Q: The target is a DUF465 domain-containing protein from Pseudomonadota: MRDKIDTECFREYAKLRELRINHRDLDDLIDRLSHDPLVDQLRIRRLKKRRLILKDMITRLESDIIPDLDA

The starting binder is an antibody Fv, numbered sequentially along each chain: VH: QVQLPESGPRLVKPSETLSLTCSVSGESINNVFDYWTWIRQHPGKGLEWIGNIDLSGDTDYSPSLKTRLTISIDTSKNQFYLRLNSATAADTAVYYCARWQDQDYIIYRGVSVEYVWGQGTTVTVSS VL: DIVMTQSPLSLPVTPGEPASISCRSSQSLRDSRGDNGLDWYLQKPGQSPQLLIYLASNRASGVPDRFSGSGSGTYFTLKISRVEAEDVGVYYCMQNLQEPPTFGQGTKVEIK

Folding the sequences together gives this model.
């Protein structure tokens, strides 16, 4: 029981770390592309939508693992 | 490793709907930088991109197919789908599902692009 | 649609020797950053296609360094520095700059 619970918790923290890294990297990419006047605005809009989805995924997983988080 | 088996009817009658399922195993459909893609290989004509869907549900369709084409995704089943209405003999092909990736993002992260293709399934449209 | 034209369509090779395949696009594949949206695939006999090269010159994960891509704009080359028996199959170039992505007709590489 305890080993099974610890394994699931570790996987959830590892996933959360991965999602946070992806969100930060996407945020940086959007910022760089937004300063390029030649970049297609439709592409930037799609990247921003992905950033919102990542944020929602992070928020849901934080709620499941880490109670009392400041949003 | 990631595997992408395709499944669905191998024989489709003209005017009927061609429907395929790609079942993703070895990873979850949970990465916003992946493009869940359908490609087909025609006898004697080579490869043709059909379309893709991302985790947000945004789709891109081949202009030649888009009036007949629906691609959808079900993350709870870890599957994505191809539906091509009004099939004709020209739709006879080997159909592949694939996980492609946003190349700009992957290169920004400094890692290699990893595309994964399914084994392919032959669909014949014949009267 | 961007038309991709490969040459040659058939390429008999001797193991240990170099090989070269060219791909021409009907429009420039250069994007606003100067990157070229050109990928190379190998389809070995009985297998699905596998990505070799992306953005004209970057090797995909696990691809041996005997494979190299070069070119810009409308003309691109895939080179195999020393062909091995396992390199047989059909090679495709694909543009990934504009929708729809489009493929060349393929180059069949086989041992003499």
């Amino acid at each position: 029981m305890r080993d099974k619970i610890d394994t699931e918790c570790f996987r959830e923290y590892a996933k959360l770390r991965e999602l946070r890294i992806n969100h930060r990297d996407l945020d940086d990419l959007i910022d760089r592309l937004s300063h390029d006047p030649l970049v297609d605005q439709l592409r930037i809009r799609r990247l921003k939508k992905r950033r919102l989805i990542l944020k929602d995924m992070i928020t849901r997983l934080e709620s499941d693992i880490i109670p009392d988080l400041d949003a | 490793q990631v595997q992408l088996p395709e499944s669905g009817p191998r024989l489709v009658k003209p005017s009927e709907t061609l429907s395929l399922t790609c079942s993703v195993s070895g990873e979850s459909i949970n990465n916003v930088f992946d493009y869940w893609t359908w490609i087909r290989q025609h006898p004697g004509k080579g490869l043709e991109w059909i379309g893709n869907i991302d985790l947000s549900g945004d789709t891109d369709y081949s202009p030649s197919l888009k009036t007949r084409l629906t691609i959808s995704i079900d993350t709870s089943k870890n599957q994505f789908y191809l539906r091509l209405n009004s099939a004709t003999a020209a739709d006879t092909a080997v159909y592949y599902c694939a996980r492609w990736q946003d190349q700009d993002y992957i290169i920004y992260r400094g890692v290699s692009v990893e595309y994964v293709w399914g084994q392919g399934t032959t669909v014949t449209v014949s009267s | 649609d961007i038309v991709m034209t490969q040459s040659p369509l058939s390429l008999p090779v001797t193991p240990g020797e170099p090989a070269s395949i060219s791909c021409r696009s009907s429009q420039s594949l250069r994007d606003s950053r100067g990157d070229n949206g050109l990928d190379w695939y190998l389809q070995k006999p009985g297998q699905s296609p596998q990505l070799l090269i992306y953005l004209a010159s970057n090797r995909a994960s696990g691809v041996p360094d005997r494979f190299s891509g070069s070119g810009s704009g409308t003309y691109f080359t895939l080179k195999i520095s020393r062909v091995e028996a396992e390199d047989v199959g059909v090679y495709y170039c694909m543009q990934n700059l504009q929708e729809p992505p489009t493929f060349g007709q393929g180059t069949k590489v086989e041992i003499k």

How does it sit?

A: All structures and binding changes here come from computational prediction, not measurement. The heavy chain lies across a largely helical surface. Heavy-chain Asp54 and Asp102 pair with target Arg50, Asp58 with target Lys49, Asp60 with target Arg46, and Asp104 with target Arg43. Heavy-chain Val32 and Phe33 cover a mostly hydrophobic patch, while Tyr105, Tyr108 and Arg109 gather around target Asp25. Light-chain Ser32 rests against target Leu38. This design is the first baseline.

Q: How does heavy-chain Y108D plus light-chain S32M alter the interaction?

A: The predicted interaction is diminished. Tyr108, in CDR-H3, lay along target Asp25, Asp28, Leu29 and Arg32. An aspartate might be repelled by those acids, but the new complex is too uncertain to show what either mutation does.

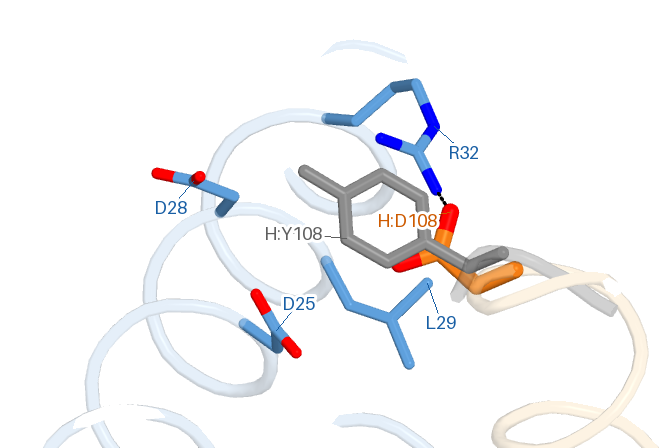
Heavy-chain Y108D near target Asp25, Asp28, Leu29 and Arg32, with the old side chain gray, the new one orange and target residues blue. In every panel, a dashed line is a polar contact in that particular model; the text follows the consensus of the predictions, so the two can differ.

Q: Is heavy-chain V32T+D58K positive, negative or null for affinity?

A: Strongly negative, the prediction says. Val32, in CDR-H1, nestled against target Arg50, Ile53 and Leu54, and Asp58, in CDR-H2, paired with target Lys49. No reliable placement emerges, so added polarity in a hydrophobic patch and a lysine facing a lysine are only suspected causes.

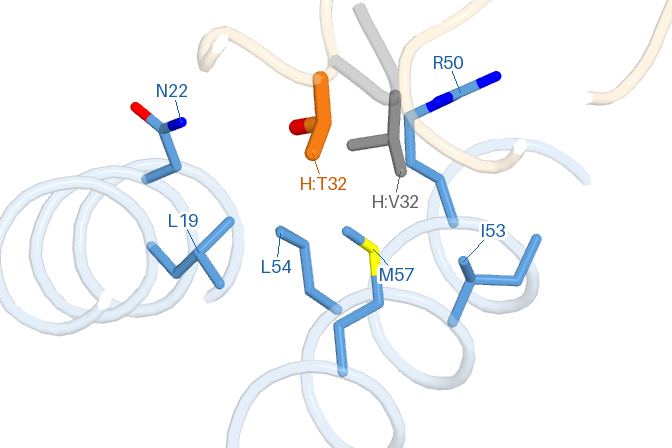
Heavy-chain V32T near target Arg50, Ile53 and Leu54.

Q: What does heavy-chain S56A+Y115A do to affinity?

A: It raises predicted affinity, and both mutations enter the baseline. In CDR-H2, Ser56 touched target Lys49 and Ile53; Ala56 stays against Lys49 and adds a backbone hydrogen bond to it. Heavy-chain Asp58 and Thr59 also engage target Arg46, suggesting the loop settles better. Position 115, in CDR-H3, makes no lasting contact either way, but an indirect contribution remains possible.

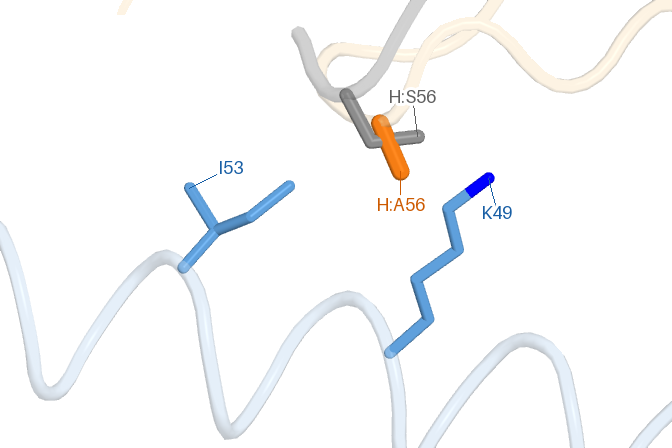
Heavy-chain S56A near target Lys49 and Ile53.

Q: In what direction would heavy-chain T59D+Y108E move binding?

A: Downward, as modelled. Position 59 loses its backbone hydrogen bond to target Arg46. Glu108 forms a salt bridge with target Arg32, but puts negative charge beside target Asp28, to which the tyrosine hydrogen-bonded. Either mutation could be responsible.

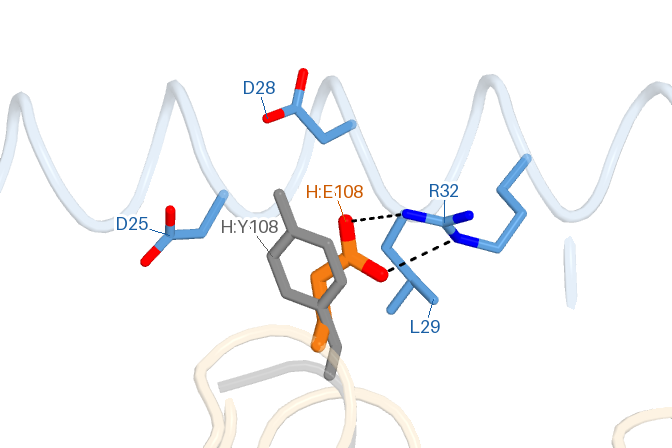
Heavy-chain Y108E near target Asp25, Asp28, Leu29 and Arg32.

Q: Is heavy-chain D60N a weaker or stronger partner?

A: Weaker, by prediction. This CDR-H2 residue's salt bridge with target Arg46 becomes a hydrogen bond. Asparagine is nearly the same shape as aspartate, so the charge itself seems to matter.

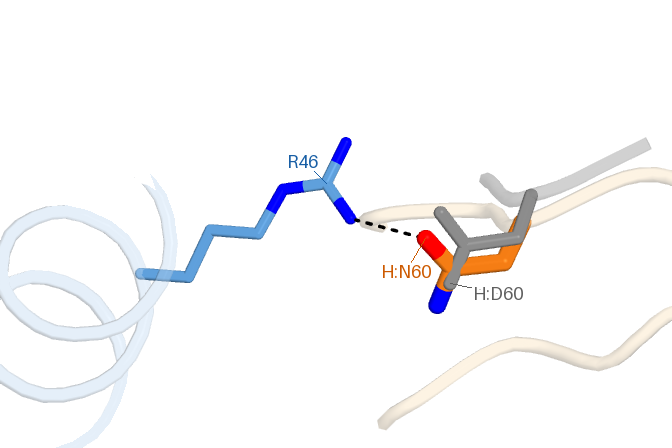
Heavy-chain D60N near target Arg46.

Q: Is heavy-chain Q101E predicted to improve on the baseline?

A: Yes, and it is carried forward. Neither side chain at this CDR-H3 position holds a contact with the target. Nearby, heavy-chain Asp104 reaches target Leu29, and Tyr105 hydrogen-bonds to target Asp25 as Arg109 lets go of it. Loop rearrangement or attraction to the basic surface might help, but the contacts give no clear explanation.

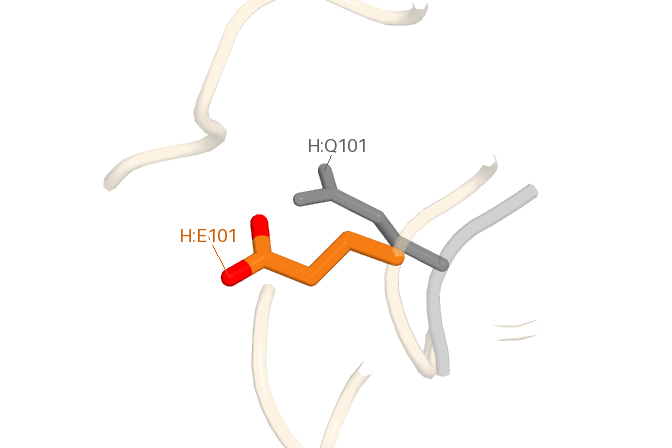
Heavy-chain Q101E, with no target residue close enough to draw.

Q: How does heavy-chain Y108M alter the interaction?

A: The computed interaction is diminished. Tyr108 hydrogen-bonded to target Asp25 and Asp28 and extended to Leu29 and Arg32, whereas methionine touches only target Asp25 and Leu26. Heavy-chain Tyr35 and Asp54 also fit less closely against target Arg50. A flexible, nonpolar side chain apparently suits this charged stretch less well.

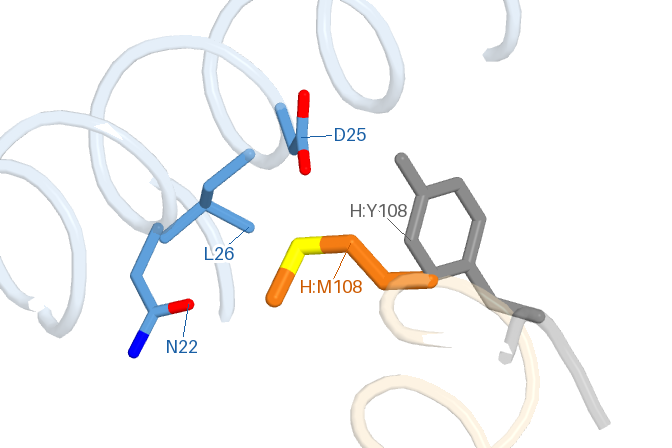
Heavy-chain Y108M near target Asn22, Asp25 and Leu26, with the old binder overlaid on the new pose.

Q: How would you rate heavy-chain D102F for affinity?

A: Negative, most likely, on the prediction. Asp102, in CDR-H3, bridged target Arg43 and Arg50. Phenylalanine finds target Leu29 and Leu47 instead, and that hydrophobic contact seems not to repay the lost charge pairing.

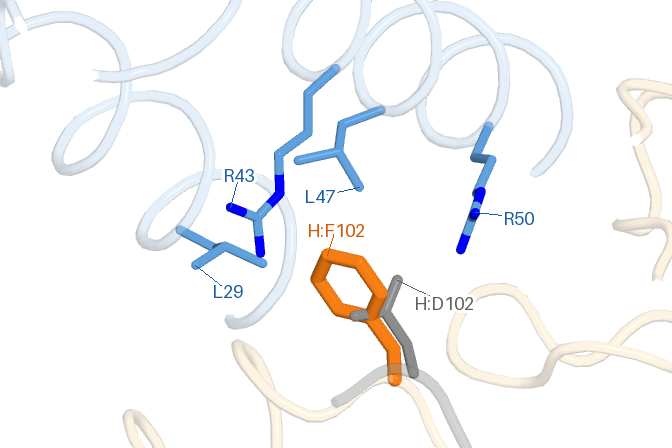
Heavy-chain D102F near target Leu29, Arg43, Leu47 and Arg50.

Q: What does heavy-chain D58S+D102N do to affinity?

A: It lowers predicted affinity sharply. Ser58 gives up the salt bridge to target Lys49, and Asn102 those to target Arg43 and Arg50; both only graze the surface. Their shares cannot be separated, but neutral polar groups look like poor replacements for these acids.

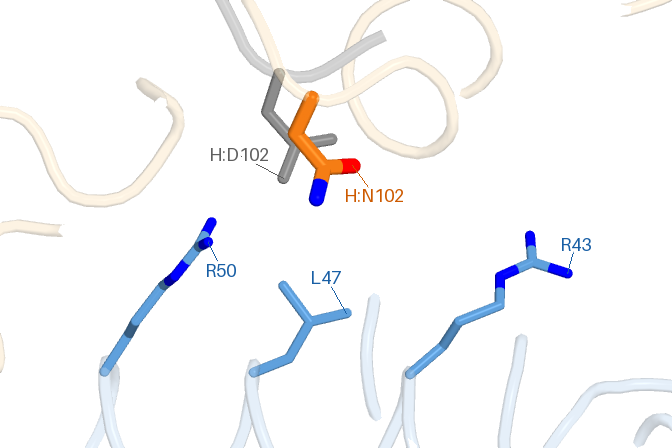
Heavy-chain D102N near target Arg43, Leu47 and Arg50.

Q: Which way would heavy-chain A56S+E101Q move binding?

A: Steeply downward in the prediction. These mutations restore the starting residues. Ser56 still touches target Lys49 but lacks the backbone hydrogen bond, Gln101 stays out of contact, and heavy-chain Arg109 again replaces Tyr105 in bonding to target Asp25. This supports keeping Ala56 and Glu101 together, though such modest shifts hardly explain the size of the drop.

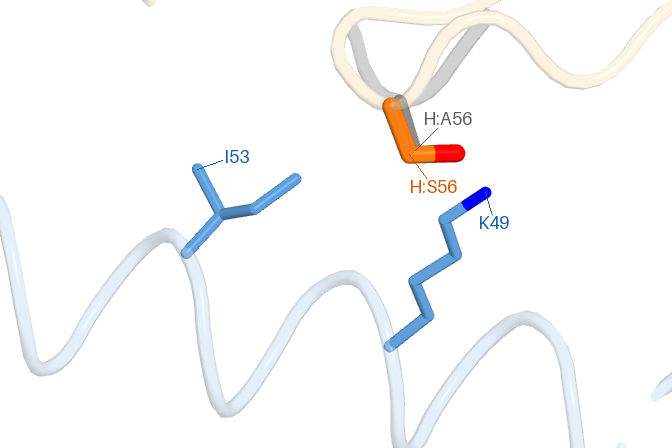
Heavy-chain A56S near target Lys49 and Ile53.

Q: Is heavy-chain Y105I plus light-chain D31N a weaker or stronger partner?

A: Stronger, the model suggests, and both join the baseline. Ile105, in CDR-H3, loses the tyrosine's hydrogen bond to target Asp25 and just brushes the surface. However, heavy-chain Arg109 now pairs with that aspartate and hydrogen-bonds to target Asn22, while heavy-chain Leu55 meets target Arg50. The smaller residue may make room for Arg109. Position 31, in CDR-L1, has no persistent contact before or after, but neither mutation can take sole credit.

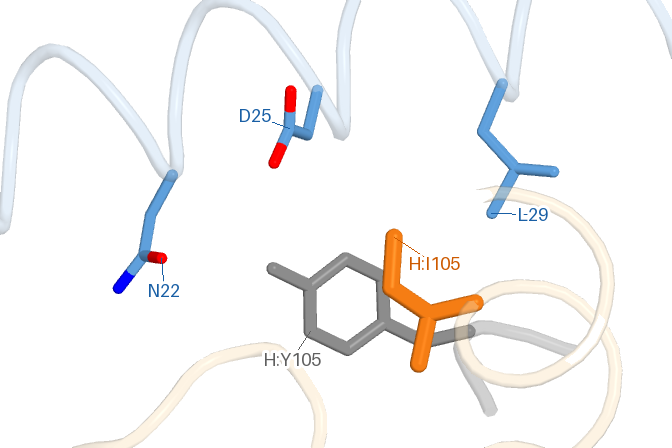
Heavy-chain Y105I near target Asn22, Asp25 and Leu29.

Q: Is heavy-chain V32F+F33V predicted to be an improvement?

A: No, a large step backward. Phe32 keeps the backbone hydrogen bond to target Arg50 and spreads toward target Asn22 and Asp25. Val33, though, loses the hold Phe33 had on target Asn22 and Leu26. The swap preserves composition, so where the bulk sits in CDR-H1 seems important.

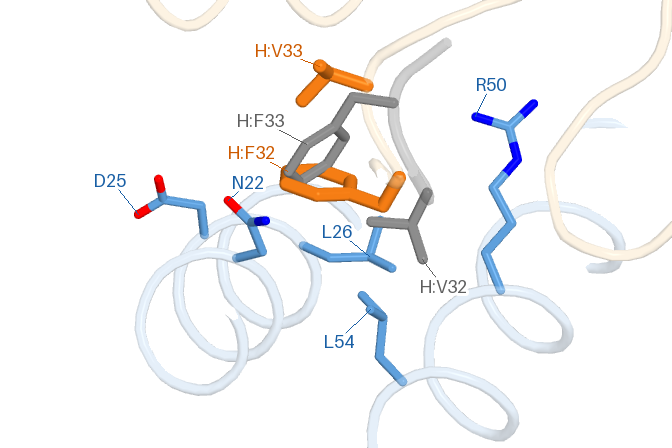
Heavy-chain V32F+F33V near target Asn22, Asp25, Leu26, Arg50 and Leu54.

Q: How does heavy-chain D60P plus light-chain R33H alter the interaction?

A: The modelled interaction is greatly diminished. Pro60 abandons target Arg46, and heavy-chain Thr59 loses its bond there too, although Asp58 picks up a salt bridge to it. Light-chain position 33 merely shifts from skimming target Asp36 to skimming target Arg32 and Leu33. Given D60N, the missing acid is a plausible contributor.

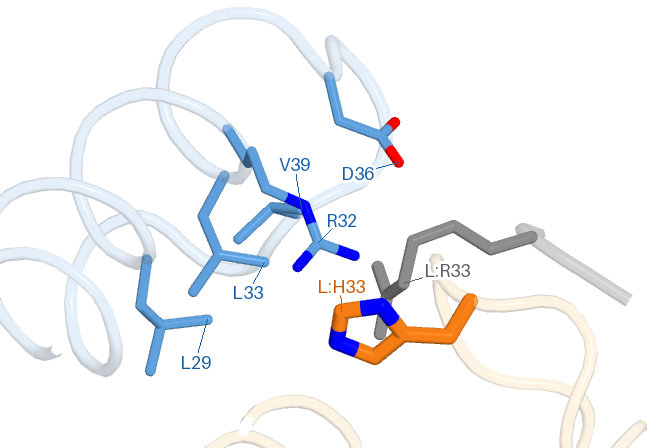
Light-chain R33H near target Arg32, Leu33 and Asp36.

Q: Is heavy-chain D54P positive, negative or null?

A: Strongly negative for predicted affinity. Asp54, in CDR-H2, lay against target Arg50 and paired with its charge. Proline scarcely reaches it, the binder shifts, and heavy-chain Tyr35 loses contacts with target Arg43 and Arg50. Both the lost charge and proline's backbone constraint may contribute.

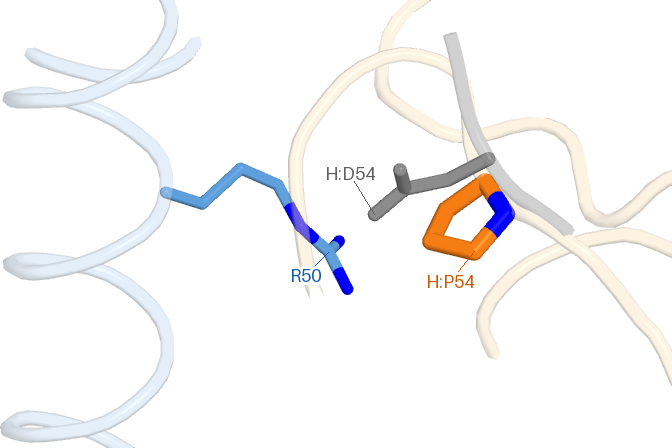
Heavy-chain D54P near target Arg50, with the old binder overlaid on the new pose.

Q: What does heavy-chain L55V+Y108E do to affinity?

A: It leaves predicted affinity about unchanged, so the baseline stays. Val55 draws back from target Arg50 and Ile53. Glu108 again pairs with target Arg32 while sitting near the like charge of target Asp28, and heavy-chain Ile105 settles against target Asp25. These changes may offset each other, so glutamate here is tolerable in some settings.

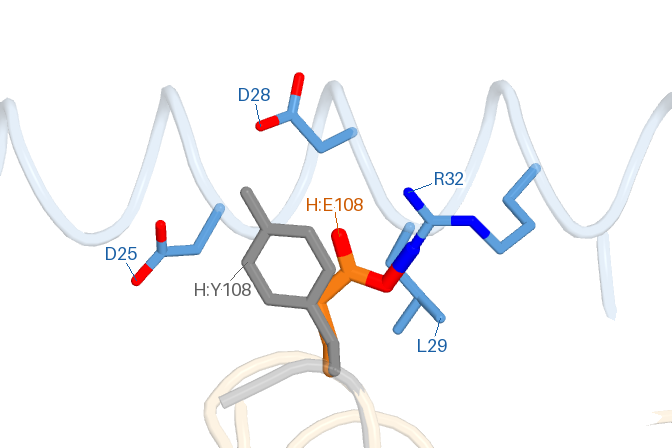
Heavy-chain Y108E near target Asp25, Asp28, Leu29 and Arg32.

Q: In what direction, if any, would heavy-chain V113S move binding?

A: Predicted binding stays about level, and the mutation is not kept. Neither residue at this CDR-H3 position consistently touches the target, which fits the lack of effect.

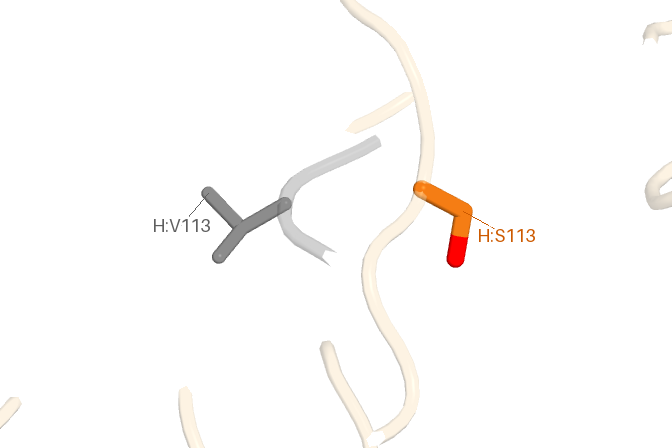
Heavy-chain V113S, with the old binder overlaid on the new pose and no target residue close enough to draw.

Q: Which design is best overall?

A: The one carrying heavy-chain S56A+Q101E+Y105I+Y115A and light-chain D31N. It is predicted to bind far better than the start, with a confidently modelled interface.

Its sequence is: VH: QVQLPESGPRLVKPSETLSLTCSVSGESINNVFDYWTWIRQHPGKGLEWIGNIDLAGDTDYSPSLKTRLTISIDTSKNQFYLRLNSATAADTAVYYCARWEDQDIIIYRGVSVEAVWGQGTTVTVSS VL: DIVMTQSPLSLPVTPGEPASISCRSSQSLRNSRGDNGLDWYLQKPGQSPQLLIYLASNRASGVPDRFSGSGSGTYFTLKISRVEAEDVGVYYCMQNLQEPPTFGQGTKVEIK

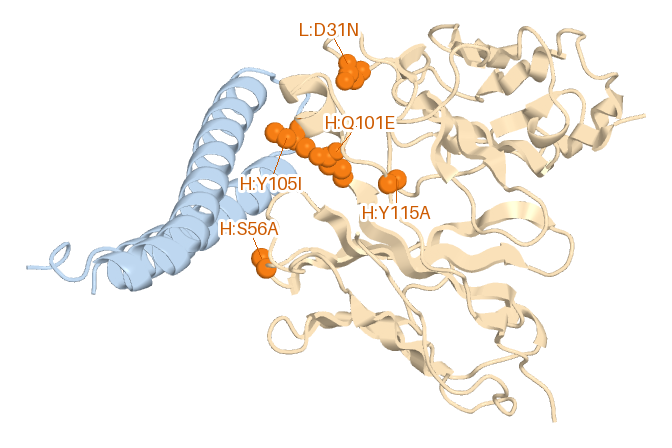
The final complex, with the target pale blue, the binder pale orange and side chains that differ from the start as orange spheres.

Q: What does this target want from a binder?

A: The predictions chiefly favor acids facing its basic residues: heavy-chain Asp54 at target Arg50, Asp102 at target Arg43 and Arg50, and Asp60 at target Arg46. Heavy-chain Asp58 at target Lys49 and Asp104 at target Arg43 extend the pattern, though neither is tested alone.

They also favor heavy-chain Val32 and Phe33, in that order, around target Leu26. The acidic stretch suits heavy-chain Arg109 at target Asp25 and a hydrogen-bonding Tyr108 at target Asp28. Heavy-chain Glu101 helps without direct contact, while Ala56 and Ile105 each belong to a favorable pair of mutations.

The predictions argue against neutralizing or reversing the interface acids, putting proline at heavy-chain 54 or 60, and trading salt bridges or hydrogen bonds for hydrophobic contact at heavy-chain 102 or 108.